The target is a fungal-type protein kinase domain-containing protein from Hypocreales, and the sequence shown may be only one domain of it.

Target sequence: MAIGVLKGHQNTYRHDLEAFLYVFLWTIITNRADDPPEASRLRQWSRGTWDELAARKSRDMACDGFEGILGEFALDFHPLKPLAERLRGILFPLREGTMWVGTDTDAEAVDELYEQVICAFEEAILGLESHE

Starting binder, a 67-residue minibinder: SRRRRELNERAKRRFAEFMKKLISSATPAQLRRVEELADIIFDPNSSSSAIDQGRRELARVRRIVNQ

The predicted pose of the binder on its target:
């Protein structure tokens, strides 16, 4: 669930885009196991009240907190750390010194957000094909 | 709008393609865990239609990966 919805904001275009990031992170950190490691921060994303989930995701999506998420990547997935950080920066930019978790009403801003996410995945696909 | 829907479908397609390449060596258990995480992320207490669309897109990604 997108952080904005957990905080009571309207469910919008962000929910698909944030879900892409969360599914990607889960896949990497679980690394062919059944569950994330016992100490993984991802274990905290599926339990608790909506307020607790929103706080934990906000902590982990902030720049400093995201270093902890990236530190959970197994060595084989280190080349994907730039994609993860790129997606985080696209979805949770700083606005007036605060991490943005809301929605935009300007159609051009939303279209640009989609284009940035599309571009990030396109470049990552090309990177995977180059290392086959 | 039409532009927004087109961008959304492109994003879903690129995400699905990326995930398929990323987990092409994944075990069936890992694929099932990806599906379970998607359900957790879209927590069943949400009433939003956008979350319902996200669930459908994730189901489409799972179907592609299982082929």
């Amino acid at each position: 669930m997108a952080i904005g919805v957990l905080k009571g904001h309207q469910n919008t275009y962000r929910h698909d885009l944030e879900a892409f990031l969360y599914v990607f992170l889960w896949t990497i950190i679980t690394n062919r196991a059944d569950d994330p490691p016992e100490a993984s921060r991802l274990r905290q994303w599926s339990r608790g009240t909506w307020d607790e989930l929103a706080a934990r995701k906000s902590r982990d999506m902030a720049c400093d907190g995201f270093e902890g998420i990236l530190g959970e990547f197994a060595l084989d997935f280190h080349p994907l750390k730039p994609l993860a950080e790129r997606l985080r920066g696209i979805l949770f930019p700083l606005r007036e010194g605060t991490m943005w978790v809301g929605t935009d009403t300007d159609a051009e801003a939303v279209d640009e957000l989609y284009e940035q996410v599309i571009c990030a995945f396109e470049e990552a696909i090309l990177g995977l094909e180059s290392h086959e | 709008s039409r532009r927004r829907r087109e961008l959304n479908e492109r994003a879903k397609r690129r995400f699905a393609e990326f995930m398929k390449k990323l987990i092409s060596s994944a075990t069936p258990a890992q694929l099932r865990r990806v599906e379970e995480l998607a359900d957790i992320i879209f927590d069943p207490n949400s009433s939003s239609s956008a979350i319902d669309q996200g669930r459908r897109e994730l189901a489409r990604v799972r179907r592609i990966v299982n082929q």

Every structure and every binding effect described here is computed; none has been measured.

The first round makes two mutations, Asn45Asp + Asp52Asn. In the starting binder, Asn45 lies in the loop between helices 2 and 3 and packs against the target's Trp50, while Asp52, on helix 3, has no steady contact with the target. For this pair, the prediction is no change from the incumbent, so the starting binder stays in place. Asp45 loses the contact with Trp50, and Asn52 touches nothing, as before. The likely inference is that the Trp50 contact contributes little.

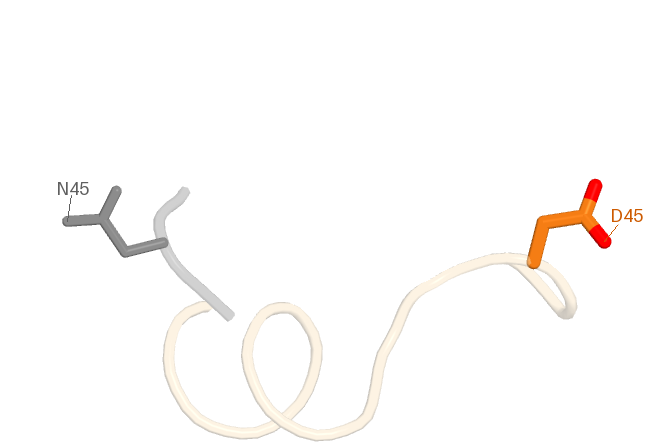
Asn45Asp in close-up, old side chain gray and new one orange, with the old binder laid onto the new pose; no residue of the target, which would be blue, is close enough to be drawn. Only one of the repeated predictions is pictured each time, with dashes for its possible hydrogen bonds; the text goes by what most predictions agree on, which may be fewer bonds.

The next round tries Glu17Ile + Ser48Asp on the same starting binder. Glu17, on helix 1, packs on the target's Ile125 but sits near Glu129, which carries the same negative charge. Ser48, on helix 3, has no steady contact. Together the mutations leave the predicted affinity for the target as it was, and the incumbent is kept. Ile17 still packs on Ile125, now without the like charge; Asp48 only grazes the target's Met1 and Trp50, and the binder's Phe42 gains Val23. Relieving the repulsion might be expected to help, but the contacts do not show why it makes no difference here.

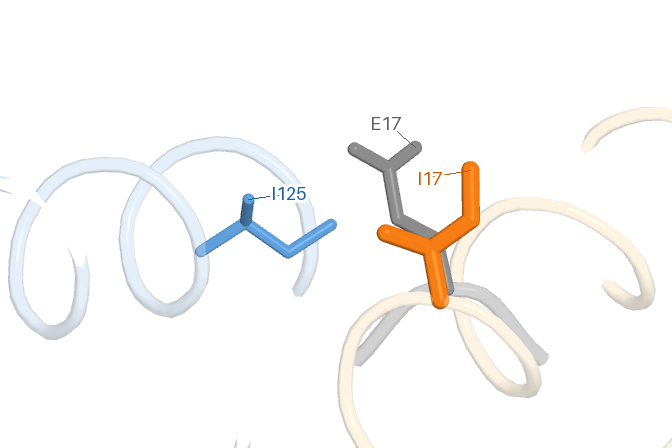
Glu17Ile in close-up, with the target's Ile125.

Now come Ala11Asp + Phe15Met, both on helix 1. Ala11 packs on the target's Phe20 and Ile118; Phe15 packs on Phe20, Val23 and Phe121. This variant is predicted to associate less readily with the target than the incumbent does, and it is dropped. The model offers no trustworthy placement for it, so its new contacts cannot be read. A plausible reason is that Asp11 brings a negative charge to a greasy surface, though the pair cannot show how much each mutation costs.

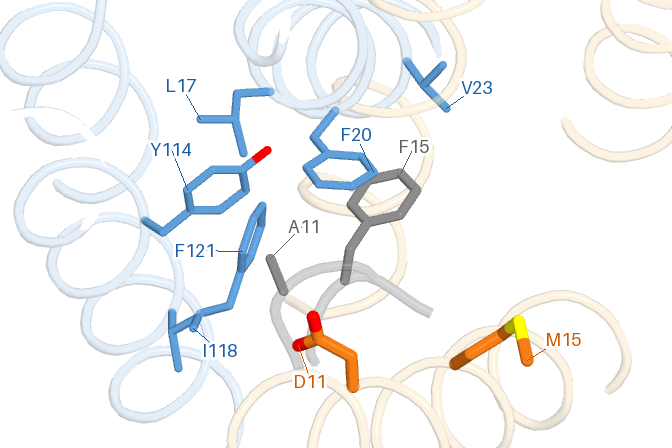
Phe15Met and Ala11Asp in close-up, the variant laid onto the earlier design's pose, with the target's Leu17, Phe20, Val23, Tyr114, Ile118 and Phe121.

Position 11 returns with a different partner: Ala11Ile + Phe18Val. Ala11 has the contacts just described. Phe18, also on helix 1, packs on a broad greasy group in the target: Phe24, Leu80, Leu83, Phe121, Ala124, Ile125 and Leu128. In the variant, the binder's predicted hold on the target is unchanged, and the incumbent remains. Ile11 reaches Phe20, Tyr114, Val117 and Ile118, while Val18 keeps only Leu80, Phe121 and Ile125. The pose shifts as well: the binder's Arg10 gains a salt bridge with Glu115 as Arg3 loses its own. Perhaps the larger side chain at 11 offsets the smaller one at 18.

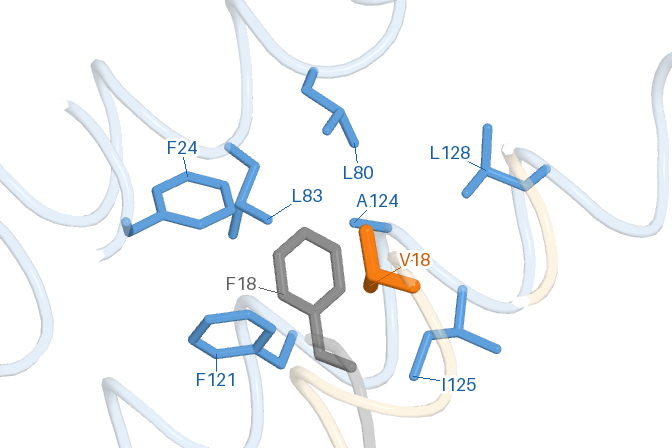
Phe18Val in close-up, with the target's Phe24, Leu80, Leu83, Phe121, Ala124, Ile125 and Leu128.

The following round pairs Phe15Leu + Ala29Gln. Phe15 packs on the target's Phe20, Val23 and Phe121; Ala29, on helix 2, has no steady contact. The verdict is a severely impaired binder, by prediction, and the incumbent is retained. Again no reliable pose is available for the variant. Leucine is greasy but lacks an aromatic ring, which may matter beside two target phenylalanines; the contribution of Gln29 remains unseparated.

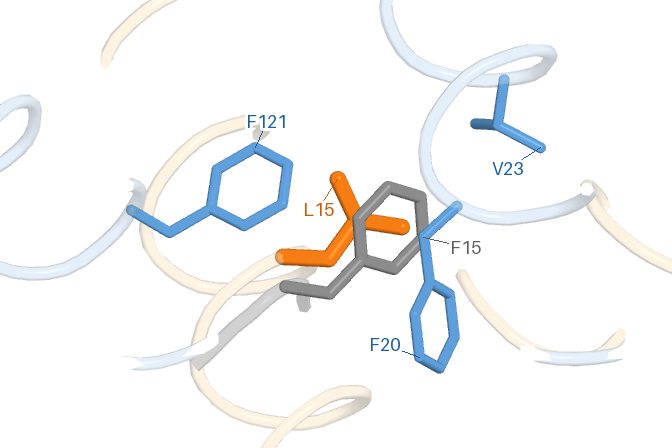
Phe15Leu in close-up, with the target's Phe20, Val23 and Phe121.

Helix 3 is the site of Asp52Asn + Arg55Met. Neither Asp52 nor Arg55 has a steady contact with the target. The pair is a predicted improvement on the incumbent and is carried forward as the new one. Asn52 still touches nothing, but Met55 packs on the target's Val23 and Trp26. The pose shifts, and the binder's Leu22 picks up Leu128. A greasy side chain probably suits Val23 and Trp26 better than a charged one, although the two mutations have not been tested apart.

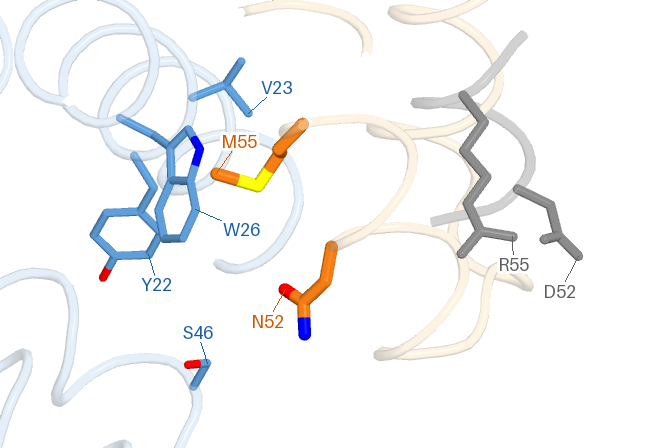
Arg55Met and Asp52Asn in close-up, the old binder laid onto the new pose, with the target's Tyr22, Val23, Trp26 and Ser46.

On this new incumbent, the next round makes Arg3Asn + Phe18Lys. Arg3, near the start of helix 1, forms salt bridges with the target's Asp111 and Glu115, and Phe18 fills the same greasy group as before. The mutations greatly weaken the predicted affinity for the target, and they are discarded. No confident placement exists to compare. The likely trouble is a charged lysine among greasy residues, but the loss of Arg3 could also contribute.

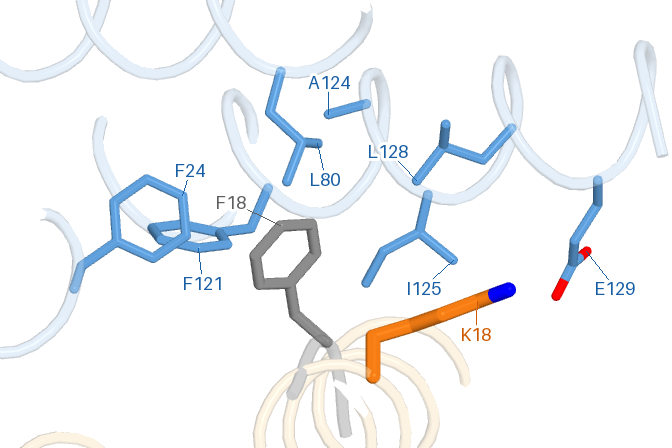
Phe18Lys in close-up, with the target's Leu80, Phe24, Phe121, Ala124, Ile125, Leu128 and Glu129.

Arg3Glu + Leu7Ala alters the same end of helix 1. Arg3 has its salt bridges with Asp111 and Glu115; Leu7 packs on the target's Asp111 and Tyr114. The variant is predicted to associate far less readily than the incumbent, which stays. Its pose is too uncertain to read. Glu3 would put a negative charge near two acidic target residues, a likely source of repulsion, while Ala7 shortens a packing side chain. The round does not divide the blame.

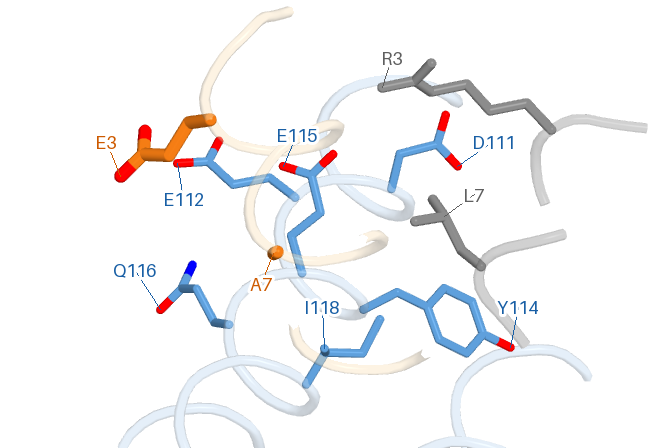
Leu7Ala and Arg3Glu in close-up, the variant laid onto the earlier design's pose, with the target's Asp111, Glu112, Tyr114, Glu115, Gln116 and Ile118.

Met19Ile + Val61Ile makes two conservative changes. Met19, on helix 1, packs on the target's Thr27; Val61, on helix 3, has no steady contact. In this variant the binder's hold on the target is predicted to be much stronger, and it becomes the incumbent. Yet Ile19 now merely brushes Thr27, and Ile61 touches nothing. Elsewhere the binder's Arg10 gains a salt bridge with Glu115, while Asn8 loses a hydrogen bond to Tyr114 and Ala11 loses Ile118. These contacts do not account for so large a gain.

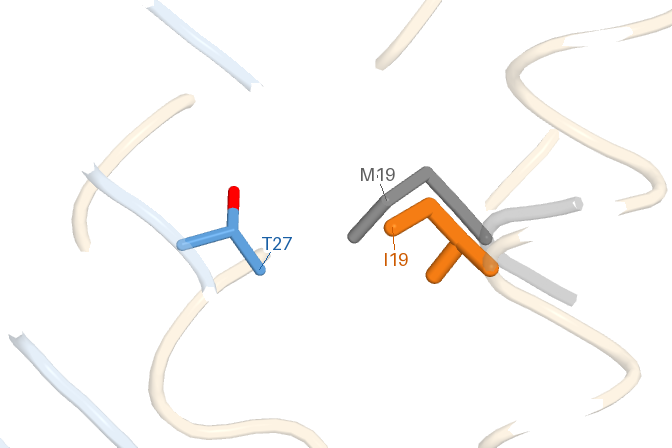
Met19Ile in close-up, with the target's Thr27.

Phe15Ile now tests position 15 alone. In the incumbent, Phe15 packs on the target's Phe20, Val23, Phe24 and Phe121. The verdict is an impaired binder, by prediction, so phenylalanine stays. Ile15 keeps Phe20, Val23 and Phe121 but loses Phe24. Ala11 regains Ile118, and the binder's Ile41 loses Val23. As with leucine and methionine, the missing aromatic ring is a reasonable explanation, and here no second mutation clouds it.

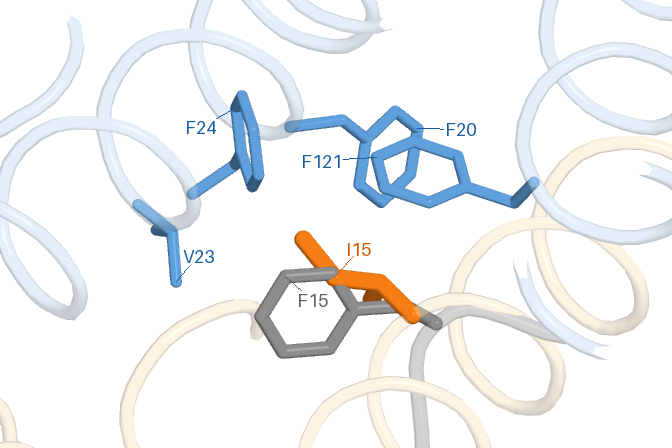
Phe15Ile in close-up, with the target's Phe20, Val23, Phe24 and Phe121.

The next pair, Lys12Trp + Leu58Tyr, introduces two aromatic residues. Lys12, on helix 1, packs on the target's Phe20; Leu58, on helix 3, lightly touches Val23 and Thr27. Against the target, this is a large predicted regression from the incumbent, which is kept. Trp12 still packs on Phe20, and Tyr58 packs on Val23 and Thr27 with an added hydrogen bond to Thr27. But the binder's Arg10 loses its salt bridge with Glu115, and Phe15 loses Phe24. Bulk may disturb the fit elsewhere, though which mutation is responsible is unclear.

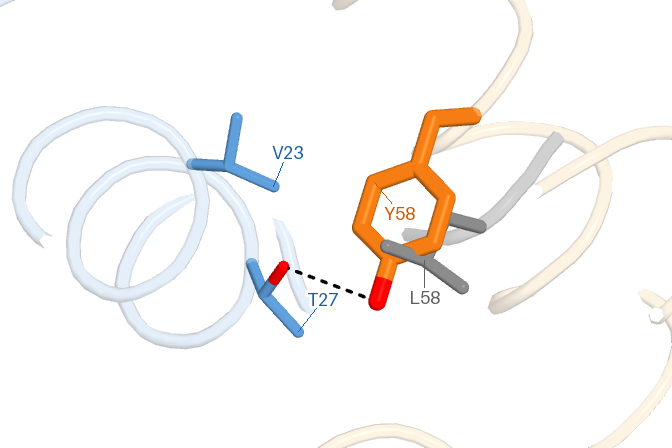
Leu58Tyr in close-up, with the target's Val23 and Thr27.

Asn45Asp comes back, this time alone. In the present incumbent, Asn45 has no steady contact with the target. The mutation leaves the predicted affinity as it is, and the incumbent does not change. Asp45 makes no steady contact either, which fits a loop position that bears little on binding.

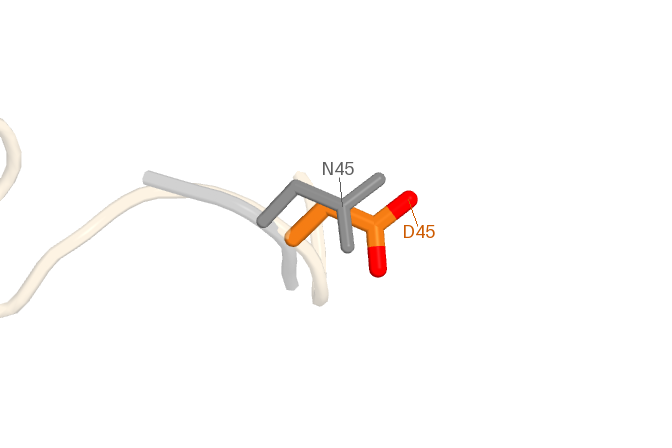
Asn45Asp in close-up; no target residue is close enough to be drawn.

Leu58Phe takes up position 58 by itself. Leu58 only skims the target's Val23 and Thr27. The variant is predicted to associate far less readily than the incumbent, and leucine is retained. Phe58 packs on Val23, but the binder loses Arg10's salt bridge with Glu115, Arg60's salt bridge with Asp34 and Leu22's packing on Leu80. The likely inference is that a larger ring here costs more in the surrounding fit than its own contact returns.

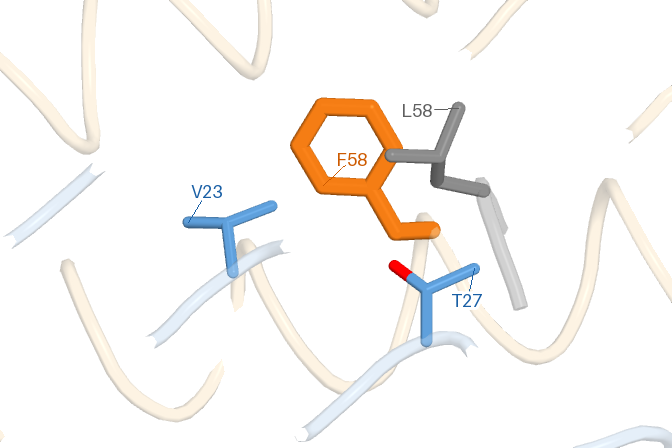
Leu58Phe in close-up, with the target's Val23 and Thr27.

Phe42Tyr is a small change on helix 2. Phe42 packs on the target's Ala19, Phe20 and Val23. The variant's hold on the target is predicted to be much weaker, and the incumbent stands. Tyr42 keeps Ala19 and Phe20 but loses Val23. The binder's Asn8 gains hydrogen bonds to Asp16 and Tyr114, while Arg10 loses its salt bridge with Glu115. Tyrosine keeps the ring and adds a polar hydroxyl, which probably suits this greasy spot poorly.

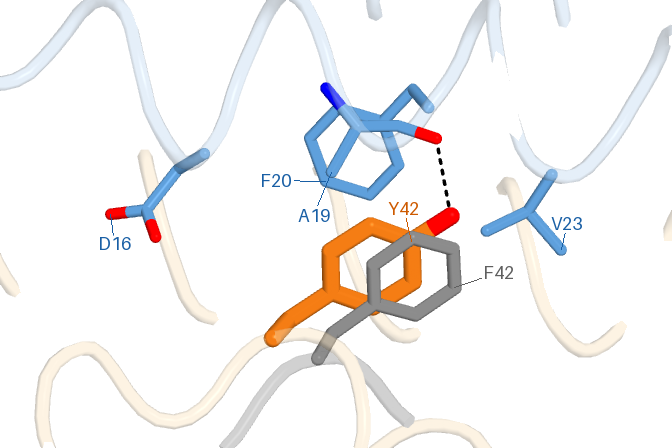
Phe42Tyr in close-up, with the target's Asp16, Ala19, Phe20 and Val23.

Arg3Met removes a charge from the start of helix 1. In the current incumbent, Arg3 forms a salt bridge with the target's Asp111. The verdict is an equivalent binder, by prediction, and the incumbent is kept. Met3 barely reaches Asp111. The salt bridge therefore seems dispensable in this setting, perhaps because other basic residues lie nearby on the binder.

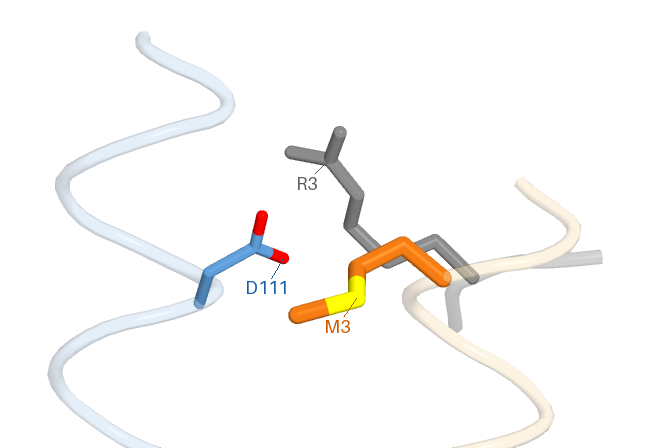
Arg3Met in close-up, with the target's Asp111.

Leu7Arg does the reverse, adding a charge. Leu7 packs on the target's Asp111, Tyr114 and Glu115. Against the target, the prediction is no change from the incumbent, and leucine remains. Arg7 packs on Val110, Asp111 and Tyr114 and forms a salt bridge with Asp111. The binder's Arg4 gives up Val110 and Tyr114 for a salt bridge with Asp16. The new charge pairing may simply be balanced by the packing lost.

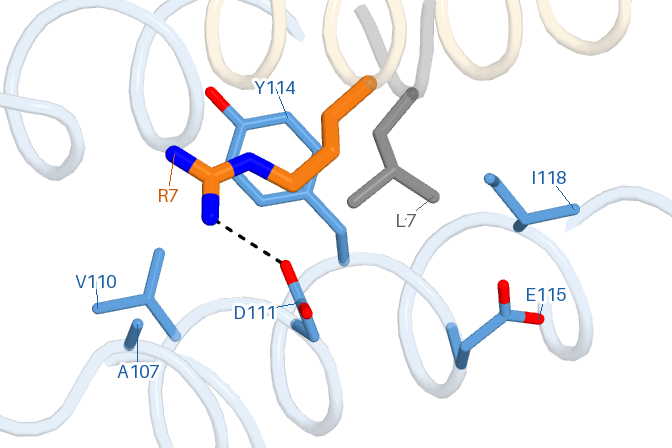
Leu7Arg in close-up, with the target's Ala107, Val110, Asp111, Tyr114, Glu115 and Ile118.

Leu7Asn + Arg10Leu alters two neighbouring contacts on helix 1. Leu7 has the packing just described; Arg10 forms a salt bridge with the target's Glu115 and packs on Ile118. The pair leaves the predicted affinity for the target unaltered, and neither mutation is carried forward. Asn7 hydrogen-bonds to Asp111 and packs on Tyr114, while Leu10 keeps Ile118 without the salt bridge. This edge of the interface appears to accept either polar or greasy contacts.

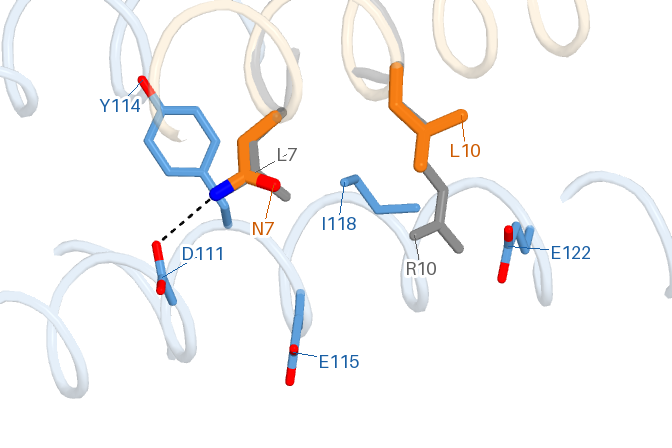
Leu7Asn and Arg10Leu in close-up, with the target's Asp111, Tyr114, Glu115, Ile118 and Glu122.

Phe18Ile + Arg60Trp joins helix 1 to helix 3. Phe18 packs across the target's Phe24, Leu80, Leu83, Phe121, Ala124, Ile125 and Leu128; Arg60 forms a salt bridge with Asp34. The variant is predicted to associate as readily as the incumbent, which is kept. Ile18 retains only Ala124 and Ile125, and Trp60 replaces the salt bridge with a hydrogen bond to Asp34. The binder's Arg14 adds packing on Phe121 and Ile125, which may make up part of the loss at 18.

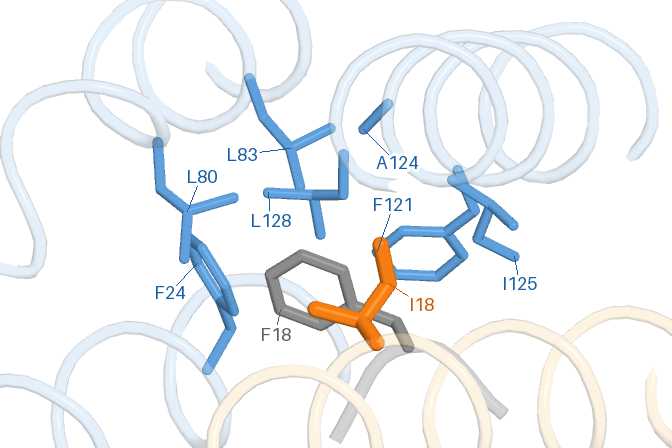
Phe18Ile in close-up, with the target's Phe24, Leu80, Leu83, Phe121, Ala124, Ile125 and Leu128.

Leu31Lys is a single mutation on helix 2, where Leu31 has no steady contact with the target. In this variant the binder's hold on the target is predicted to be stronger, and it becomes the incumbent. Lys31 makes no steady contact either. Elsewhere, Leu22 exchanges Leu128 for Phe77, Arg63 packs on Asn31, and Asn66 packs on Phe77. A charged side chain may suit a position away from the target better than a greasy one, but the contacts do not establish this.

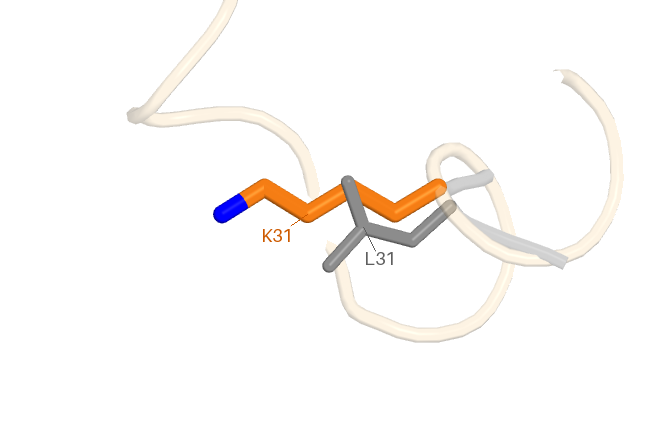
Leu31Lys in close-up; no target residue is close enough to be drawn.

This last incumbent is the overall best, predicted to be far better than the starting binder. It carries Met19Ile, Leu31Lys, Asp52Asn, Arg55Met and Val61Ile.

Best design: SRRRRELNERAKRRFAEFIKKLISSATPAQKRRVEELADIIFDPNSSSSAINQGMRELARIRRIVNQ

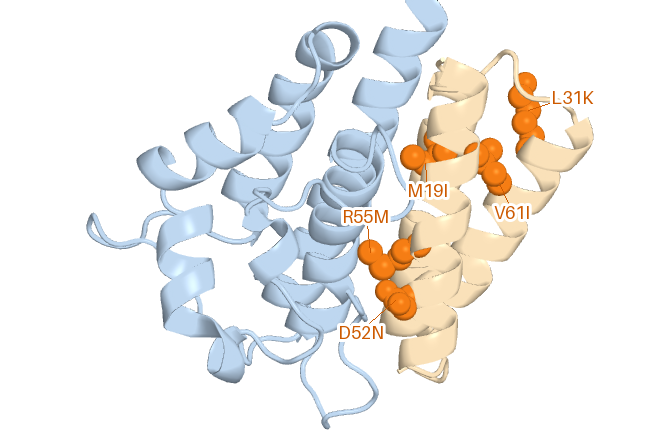
The whole final complex, target pale blue and binder pale orange, with the side chains that differ from the start shown as orange spheres.

What the predictions favor is a greasy core with charged residues around it. Phenylalanine at binder position 15 is the clearest need: it meets the target's Phe20, Val23, Phe24 and Phe121, and methionine, leucine and isoleucine all fare worse, the last of them tested alone. Position 42 also wants phenylalanine; even tyrosine is costly. Position 58 favors leucine over a larger aromatic residue. Position 18 sits in a greasy pocket and tolerates valine or isoleucine in the pairs tried, but lysine appears in a pair that fails badly. Methionine at 55 looks useful against Val23 and Trp26, though it arrived with Asn52.

At the edge, basic residues suit the target's Asp111, Glu115 and Asp34, yet no single salt bridge tested proves essential: Arg3 can become methionine, and leucine at 10 and tryptophan at 60 are tolerated within their pairs. Position 7 accepts arginine, and also asparagine beside Leu10. Acidic residues at 3 or 11 are best avoided, with the caution that each was tried only alongside another mutation. Finally, positions with little or no direct contact still deserve attention: Lys31 helps by itself, and Ile19 with Ile61 brings a large predicted gain that the contacts leave unexplained.